A phenylalanine in a surface loop marks this site on the ATP-binding protein of a branched-chain amino-acid ABC transport system. Around it lie leucines and isoleucines, bordered by arginines and a glutamate.

Target sequence: MLIVKDLHVYYGLIEAVKGIDFKVETGHIVSLIGSNGAGKTSTLNALLNSVKRTGEVNFLGYDTKRHLTHTLVQKGIALVPEGRRVFINLSVEENLKIGAFNNAENYEHLREQMYKLFPRLASKKHALAGTLSGGEAQMLAISRALMSEPKLLMLDEPSLGLAPKIVGEVFDIIVRLKEEGITILLVEQNAYSALKISDYAYVLENGRIVMENEAKNLIGDDEIRKKYLGL

The starting design is a minibinder of 83 residues: NRMKRRLFRYVINLLVKEGVLTPDDAEKLRKRGKVFVDKLEASGNDDESKAKIKAAADDLIDDMASRGVDRNNAEDLLFIIQQ

Predicted structure:
Amino acid sequence: MLIVKDLHVYYGLIEAVKGIDFKVETGHIVSLIGSNGAGKTSTLNALLNSVKRTGEVNFLGYDTKRHLTHTLVQKGIALVPEGRRVFINLSVEENLKIGAFNNAENYEHLREQMYKLFPRLASKKHALAGTLSGGEAQMLAISRALMSEPKLLMLDEPSLGLAPKIVGEVFDIIVRLKEEGITILLVEQNAYSALKISDYAYVLENGRIVMENEAKNLIGDDEIRKKYLGL
Amino acid sequence: NRMKRRLFRYVINLLVKEGVLTPDDAEKLRKRGKVFVDKLEASGNDDESKAKIKAAADDLIDDMASRGVDRNNAEDLLFIIQQ
């Protein structure tokens, strides 16, 4: 699905990502885990060409170097940014329609699929999005991204700032999306929860990948457990 | 393109419907949105061009916020438009 080689990301004189290699296999959940400032969000932004970057990024056989962000989105990349960003003064259903704006012919069908996936949104479809709980808002943000029918869904710290019970619900949703055949790149600071649901994972520190493995092997690794899992 | 202009207008019209914007403020914002999308379409992909687009987006976000639009929603709309 996605192959990244020697990716560097710059903000003026600061090199936020210092030459990383990774891939996202079709139908997998792949995670990038690490602390705040490790280069996670910078990596996602670089994959959309929204920041200055070098290196090779291949998406579905396309070299993405010369493509504008909107072209990459049209080819099937969707980003759910940090912060559960929804239009709080618009209804749940209006938010979904905005997500389908470039896919209007499929809106009604996809809307009904979102309501089946997220019954809590269906029960509140006419409510203003500002009245949603944090977990419901995250469900809506993910659903809005899915209205474009992405091939690769990128999630930027979807659990940030949520209560532990709601974190579980968000990660259960991500597992269900993978079971529906969606390819997922998950950026998370919550290493334990991310590793639990992932097929493969990369550990970022200071703009570099310092470890990678099948997630099941990382979650059992003594160094990872002590350093990233709070054990 | 025409889709981005239509998306911007569509969201502004919904904000009028929901009572967030007056019709007069909405008309001004729709004109500002068209200007922004035209600038985005004419823009190159170099660092200077990206910085100019960011500044124009920030100015439009400030204008939307000054008229009563939630700042995070204005930011989200401009993020979606730029995609």

All structures and outcomes described here come from computational prediction, and none has been tested by experiment.

That phenylalanine is target F87, and the starting design meets it with N73, L77 and I80 on helix 4. From the same helix, E75 and D76 form salt bridges with target R85 and R144, respectively. Binder helix 1 runs along target L90, E94, K97, I98 and F101. Each variant is made from the best design so far and compared with it, and every mutation is in the binder.

With M3R+N73I, predicted affinity falls. In the starting design, M3 on helix 1 only grazes target F101 and N102, while N73 lies against target F87 and hydrogen bonds to the backbone of V86 and I88. Isoleucine cannot make those bonds, which may account for the loss. However, the variant has no reliably modelled binding position, and the effects of the two mutations cannot be separated.

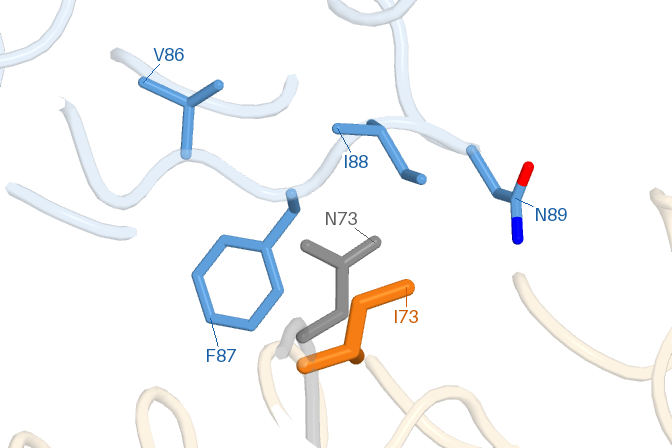
N73I beside target V86, F87, I88 and N89, with the old side chain in gray, the new one in orange and the target's residues in blue. Each close-up shows one of several predicted models, with close polar atoms joined by dashes; a bond that most other predictions lack is treated as absent in the text.

I80S+Q83Y leaves predicted affinity about where it was. Serine gives up the contact between binder I80 and target F87. At the binder's C-terminus, tyrosine trades target V73 for S50 and T69 and forms a backbone-to-backbone hydrogen bond with H70. A loss and a gain may cancel, or both may be minor. Neither mutation is kept.

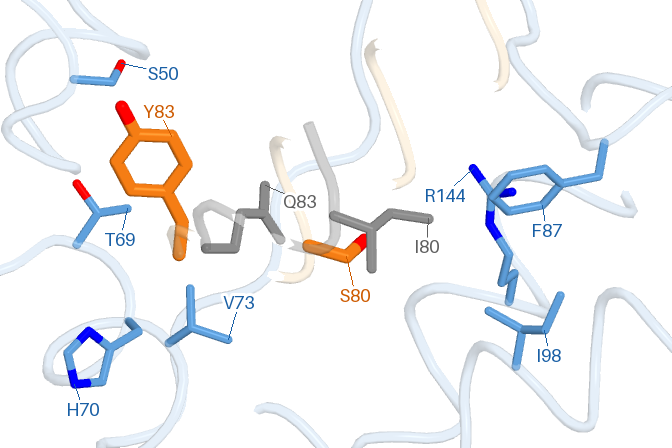
Q83Y and I80S, with target residues including S50, T69, H70, V73 and F87.

Q83T also makes no appreciable difference to predicted binding. Threonine rests on target T69, where glutamine rested on V73. The end of the chain seems able to settle against different neighbours at little cost, and the starting design remains the best design so far.

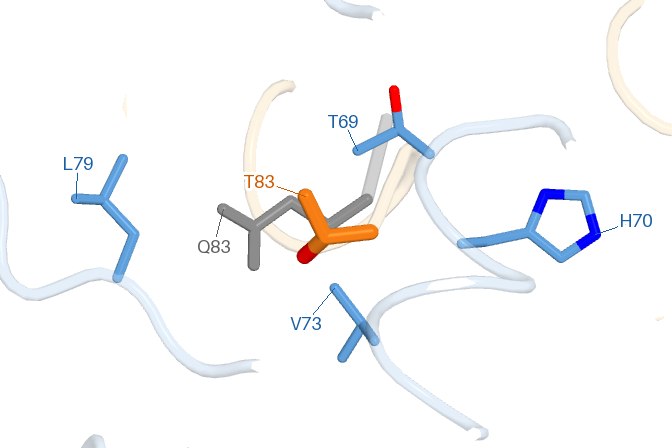
Q83T near target T69, H70, V73 and L79.

The L7W variant is expected to bind about as well as the starting design. Leucine on helix 1 touches target F101, and the larger tryptophan reaches I98 too, while binder M3 gains a contact with target N102. The added packing brings no clear benefit, so leucine stays.

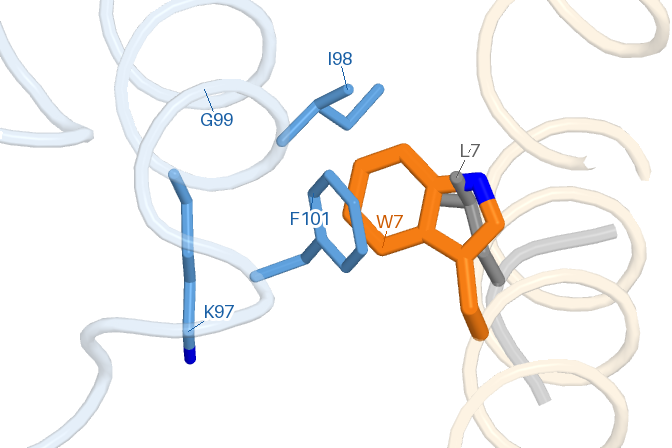
L7W alongside target K97, I98, G99 and F101.

N73L is expected to give a weaker binder. Leucine is close to asparagine in size but lacks the amide that bonds to the backbone of target V86 and I88, and the variant cannot be placed on the target with confidence. Because this mutation comes alone, it suggests that the target's loop backbone needs a polar partner here. Covering backbone polar groups without hydrogen bonding to them is generally costly.

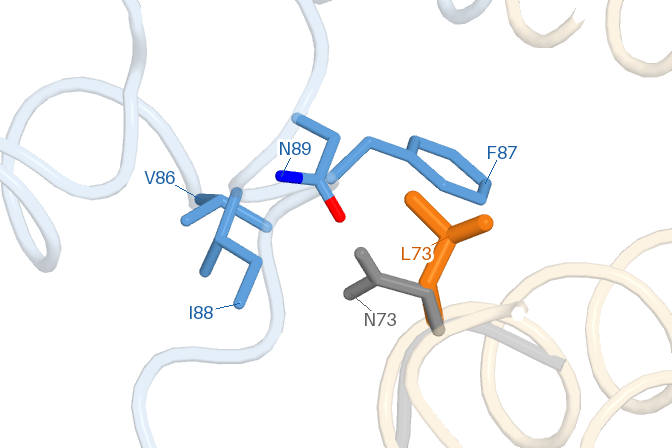
N73L, laid onto the earlier design's pose, with target V86, F87, I88 and N89.

With N73S, predicted affinity rises. Serine keeps the contact with target F87 and the hydrogen bond to the I88 backbone, though it drops the bond to V86. Elsewhere, binder D47 meets target K52, and binder Q83 forms a backbone hydrogen bond with target H70. A smaller polar side chain may let the binder sit better while still satisfying the loop. N73S is carried forward.

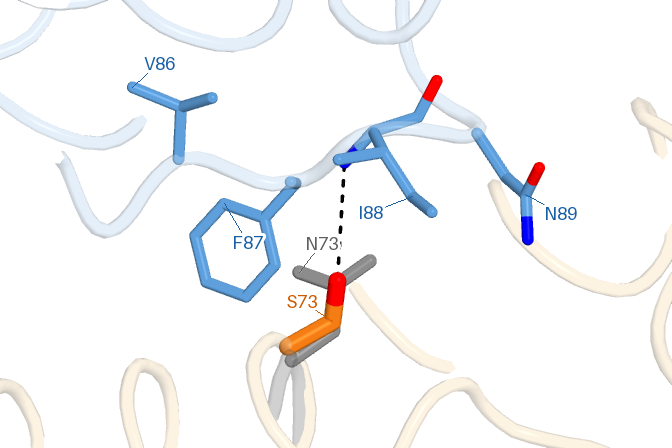
N73S next to target V86, F87, I88 and N89.

Predicted affinity falls when L7R is added. In the best design so far, L7 lies against target I98 and F101. Arginine retains F101 and hydrogen bonds to the I98 backbone, and binder Y10 and L14 gain contacts with target K97 and I98. Farther away, binder N45 leaves target L68, and binder K50 loses its bond to the backbone of target N49. Those losses, or the cost of putting a charge on a nonpolar patch, may outweigh the gains.

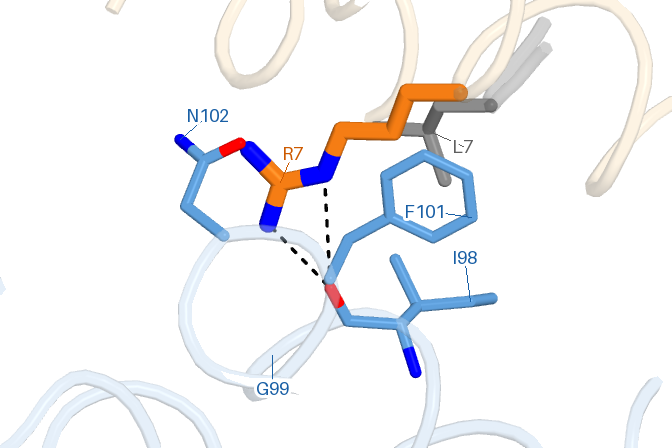
L7R with target I98, G99, F101 and N102.

F79I has little effect on predicted affinity. The phenylalanine on helix 4 touches target L79 and P81, whereas isoleucine finds no lasting contact. Binder Y10 and Q83 pick up target K97 and T69, and binder K50 loses its bond to target N49. The ring's packing appears either minor or compensated, and the mutation is set aside.

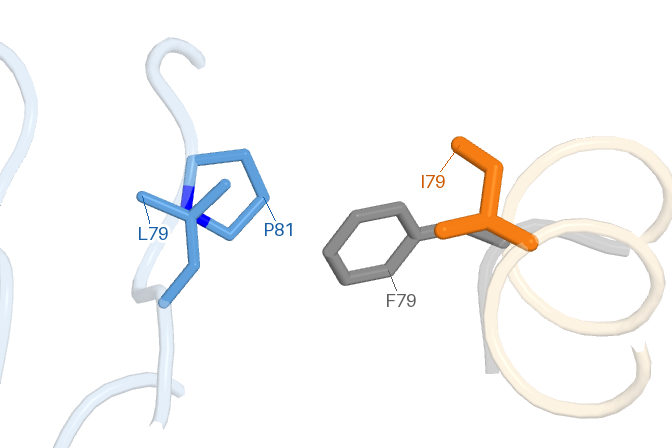
F79I opposite target L79 and P81.

L15F is expected to make a much stronger binder. Leucine at this helix 1 position reaches only target L90, while phenylalanine spans both L90 and F87. Binder L14 and E18 also gain contacts with target I98 and L90, although binder N45 loses target L68. The larger ring plausibly fills out the hydrophobic patch where helices 1 and 4 meet target F87. L15F joins N73S in the best design so far.

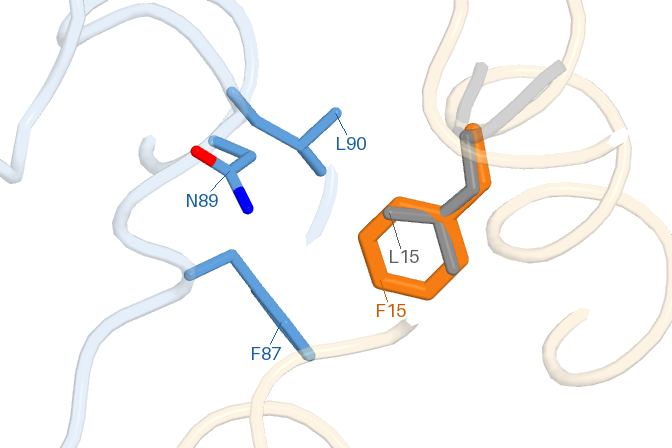
L15F with target F87, N89 and L90.

With L14Y+I80Y, predicted affinity falls sharply. Tyrosine at binder position 14 keeps target L90 and E94 but loses I98. Tyrosine at position 80 leaves target F87 to lie against R144 and hydrogen bond to it. Binder F15 also shifts from target F87 to N89, and binder E18 loses target L90. The bulkier side chains seem to disrupt the packing around F87, but neither mutation can be blamed individually.

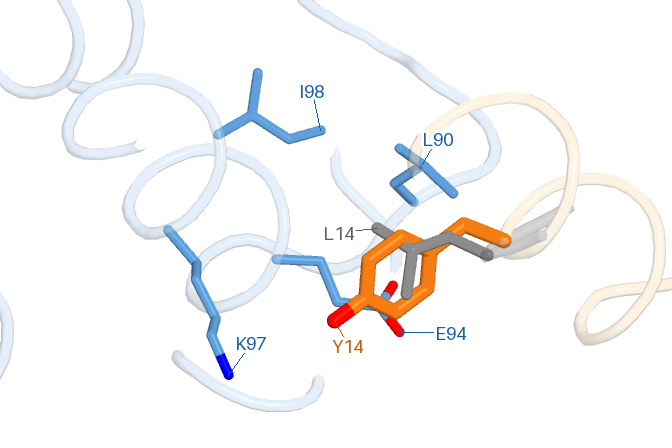
L14Y among target L90, E94, K97 and I98.

N1F+E18H raises predicted affinity. Binder E18 holds a negative charge close to target E94, and histidine replaces that likely repulsion with packing and a hydrogen bond while still touching L90. At the N-terminus, phenylalanine reaches target H70, where asparagine had no stable partner. Binder N45 regains target L68, and binder L14 loses target I98. Either mutation could be responsible for the rise, and both are carried forward.

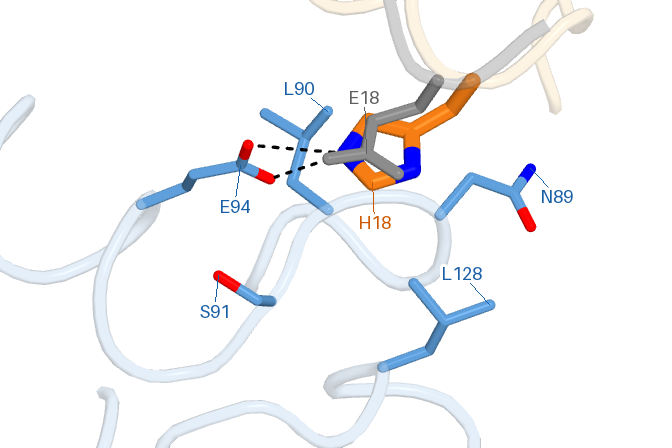
E18H with target N89, L90, S91, E94 and L128.

The L77I variant is expected to be a weaker binder. Both side chains touch target F87 from helix 4, so the contacts do not explain the difference. Isoleucine branches closer to the backbone, which may suit the helix or the ring less well.

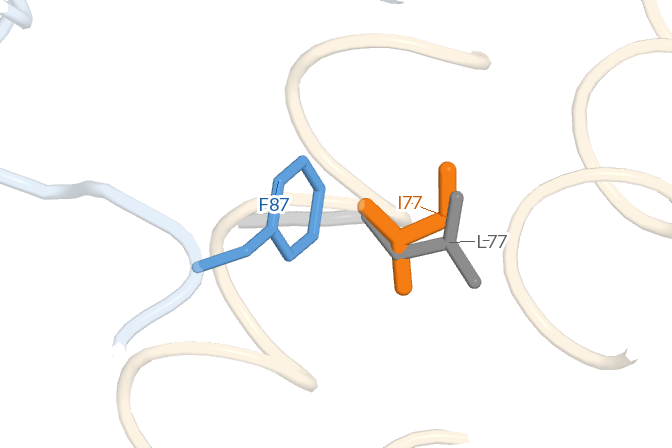
L77I beside target F87.

After M3F, predicted affinity is essentially unchanged. Methionine touches target F101, and phenylalanine touches N102 instead. This looks like an even exchange near the start of helix 1, and methionine is retained.

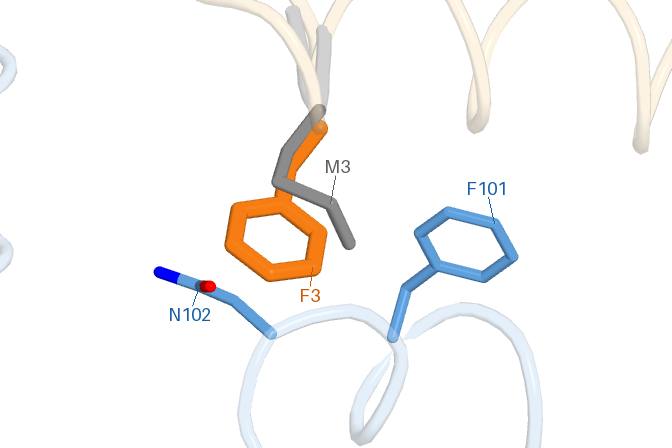
M3F near target F101 and N102.

D47Y is expected to bind about as strongly as the best design so far. Aspartate on helix 3 forms a salt bridge with target K52, while tyrosine turns to target Y11 and G12. Binder K50 gains target S50 but loses its bond to the V51 backbone, and binder N45 and Q83 lose target L68 and V73. This side of the interface seems to tolerate rearrangement, and the mutation is not kept.

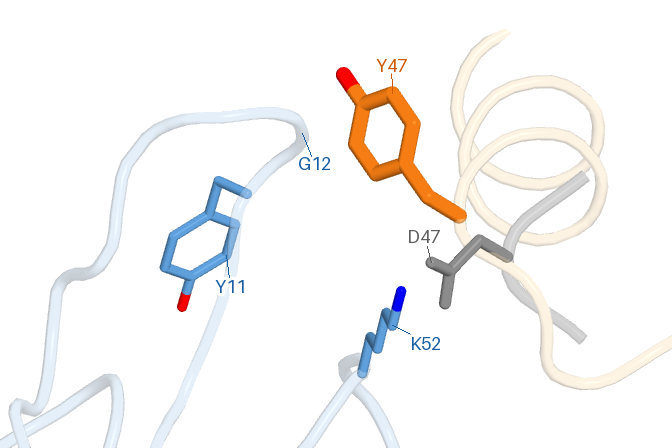
D47Y with target Y11, G12 and K52.

F1Y+H18G gives what is expected to be a far weaker binder. Tyrosine preserves the contact with target H70 and adds a hydrogen bond to it. Glycine gives up histidine's packing against target L90 and E94 and its hydrogen bond to E94, and the salt bridge from binder K17 to E94 disappears as well. Since glycine also tends to destabilize helices, H18G is the likelier cause, although it is not tested alone.

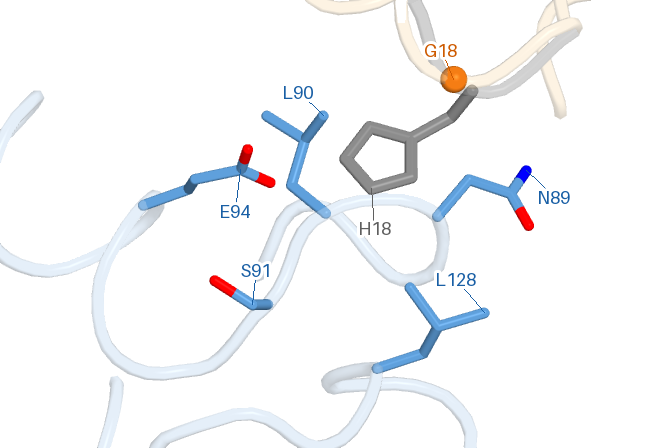
H18G with target N89, L90, S91, E94 and L128.

Predicted affinity holds roughly steady with L7F+D76L. Phenylalanine adds target I98 to the existing F101 contact. Leucine on helix 4 loses the salt bridge to target R144 but lies against R85, V86, F87 and R144. Binder L14 gains target I98, while binder Y10, V11 and N45 lose target I98, F87 and L68, respectively. New nonpolar contact may offset the losses, and neither mutation is adopted.

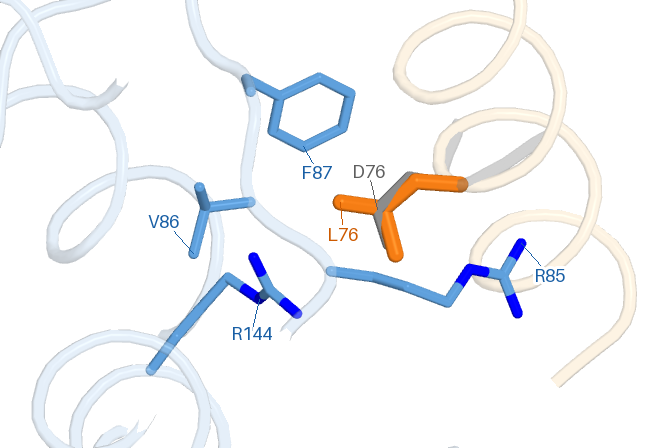
D76L among target R85, V86, F87 and R144.

L14K lowers predicted affinity. Like leucine, lysine touches target L90 and E94, and it adds a salt bridge to E94. Binder L7, Y10 and H18 gain target I98, K97 and L128, respectively. However, binder F15 loses target F87, binder R6 loses target F101, and binder K50 loses its bond to target V51. The new charge pair apparently does not repay the disturbed packing.

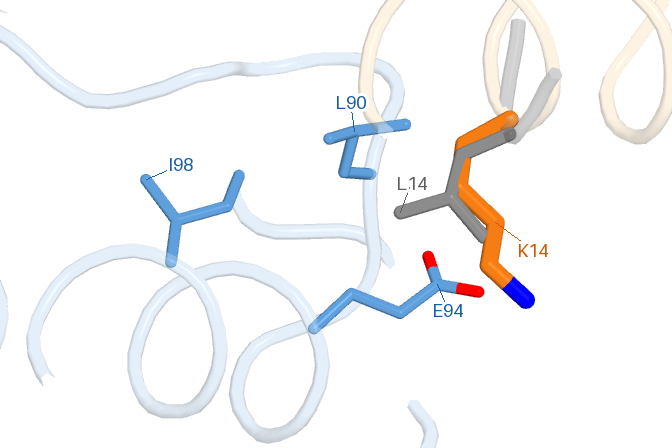
L14K beside target L90, E94 and I98.

The best design overall carries N1F+L15F+E18H+N73S. Its interface is modelled with confidence, and it is expected to be a much stronger binder than the starting design.

Final sequence: FRMKRRLFRYVINLFVKHGVLTPDDAEKLRKRGKVFVDKLEASGNDDESKAKIKAAADDLIDDMASRGVDRNSAEDLLFIIQQ

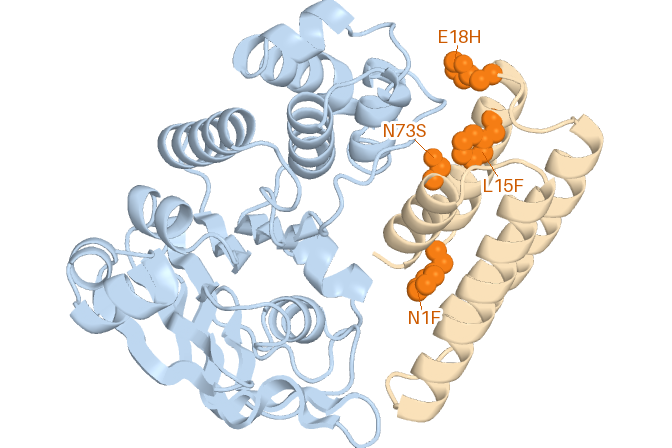
The whole final complex, with the target in pale blue, the binder in pale orange and the side chains that differ from the start as orange spheres.

The predictions favor a binder that surrounds target F87 and L90 with closely fitted nonpolar side chains. Phenylalanine at binder position 15 gives the largest predicted gain, with leucines at 14 and 77 and with V11 and I80 completing the patch. Binder position 73 does best with a small polar residue, serine, that can hydrogen bond to the backbone of target I88. Near target E94, the favored arrangement is K17 with a hydrogen bonding histidine in place of an acid at 18, although the evidence for histidine is shared with F1, which rests on target H70.

The predictions argue against a hydrophobic residue at binder position 73, arginine at 7, lysine at 14 and even isoleucine at 77. On the evidence of paired mutations, they also disfavor glycine at 18 and tyrosines at 14 and 80 together. Binder positions 3, 47, 79 and 83 accept some substitutions with little predicted change, as does position 7 when it stays nonpolar. An added hydrogen bond or salt bridge is not favored when it comes at the expense of packing around target F87.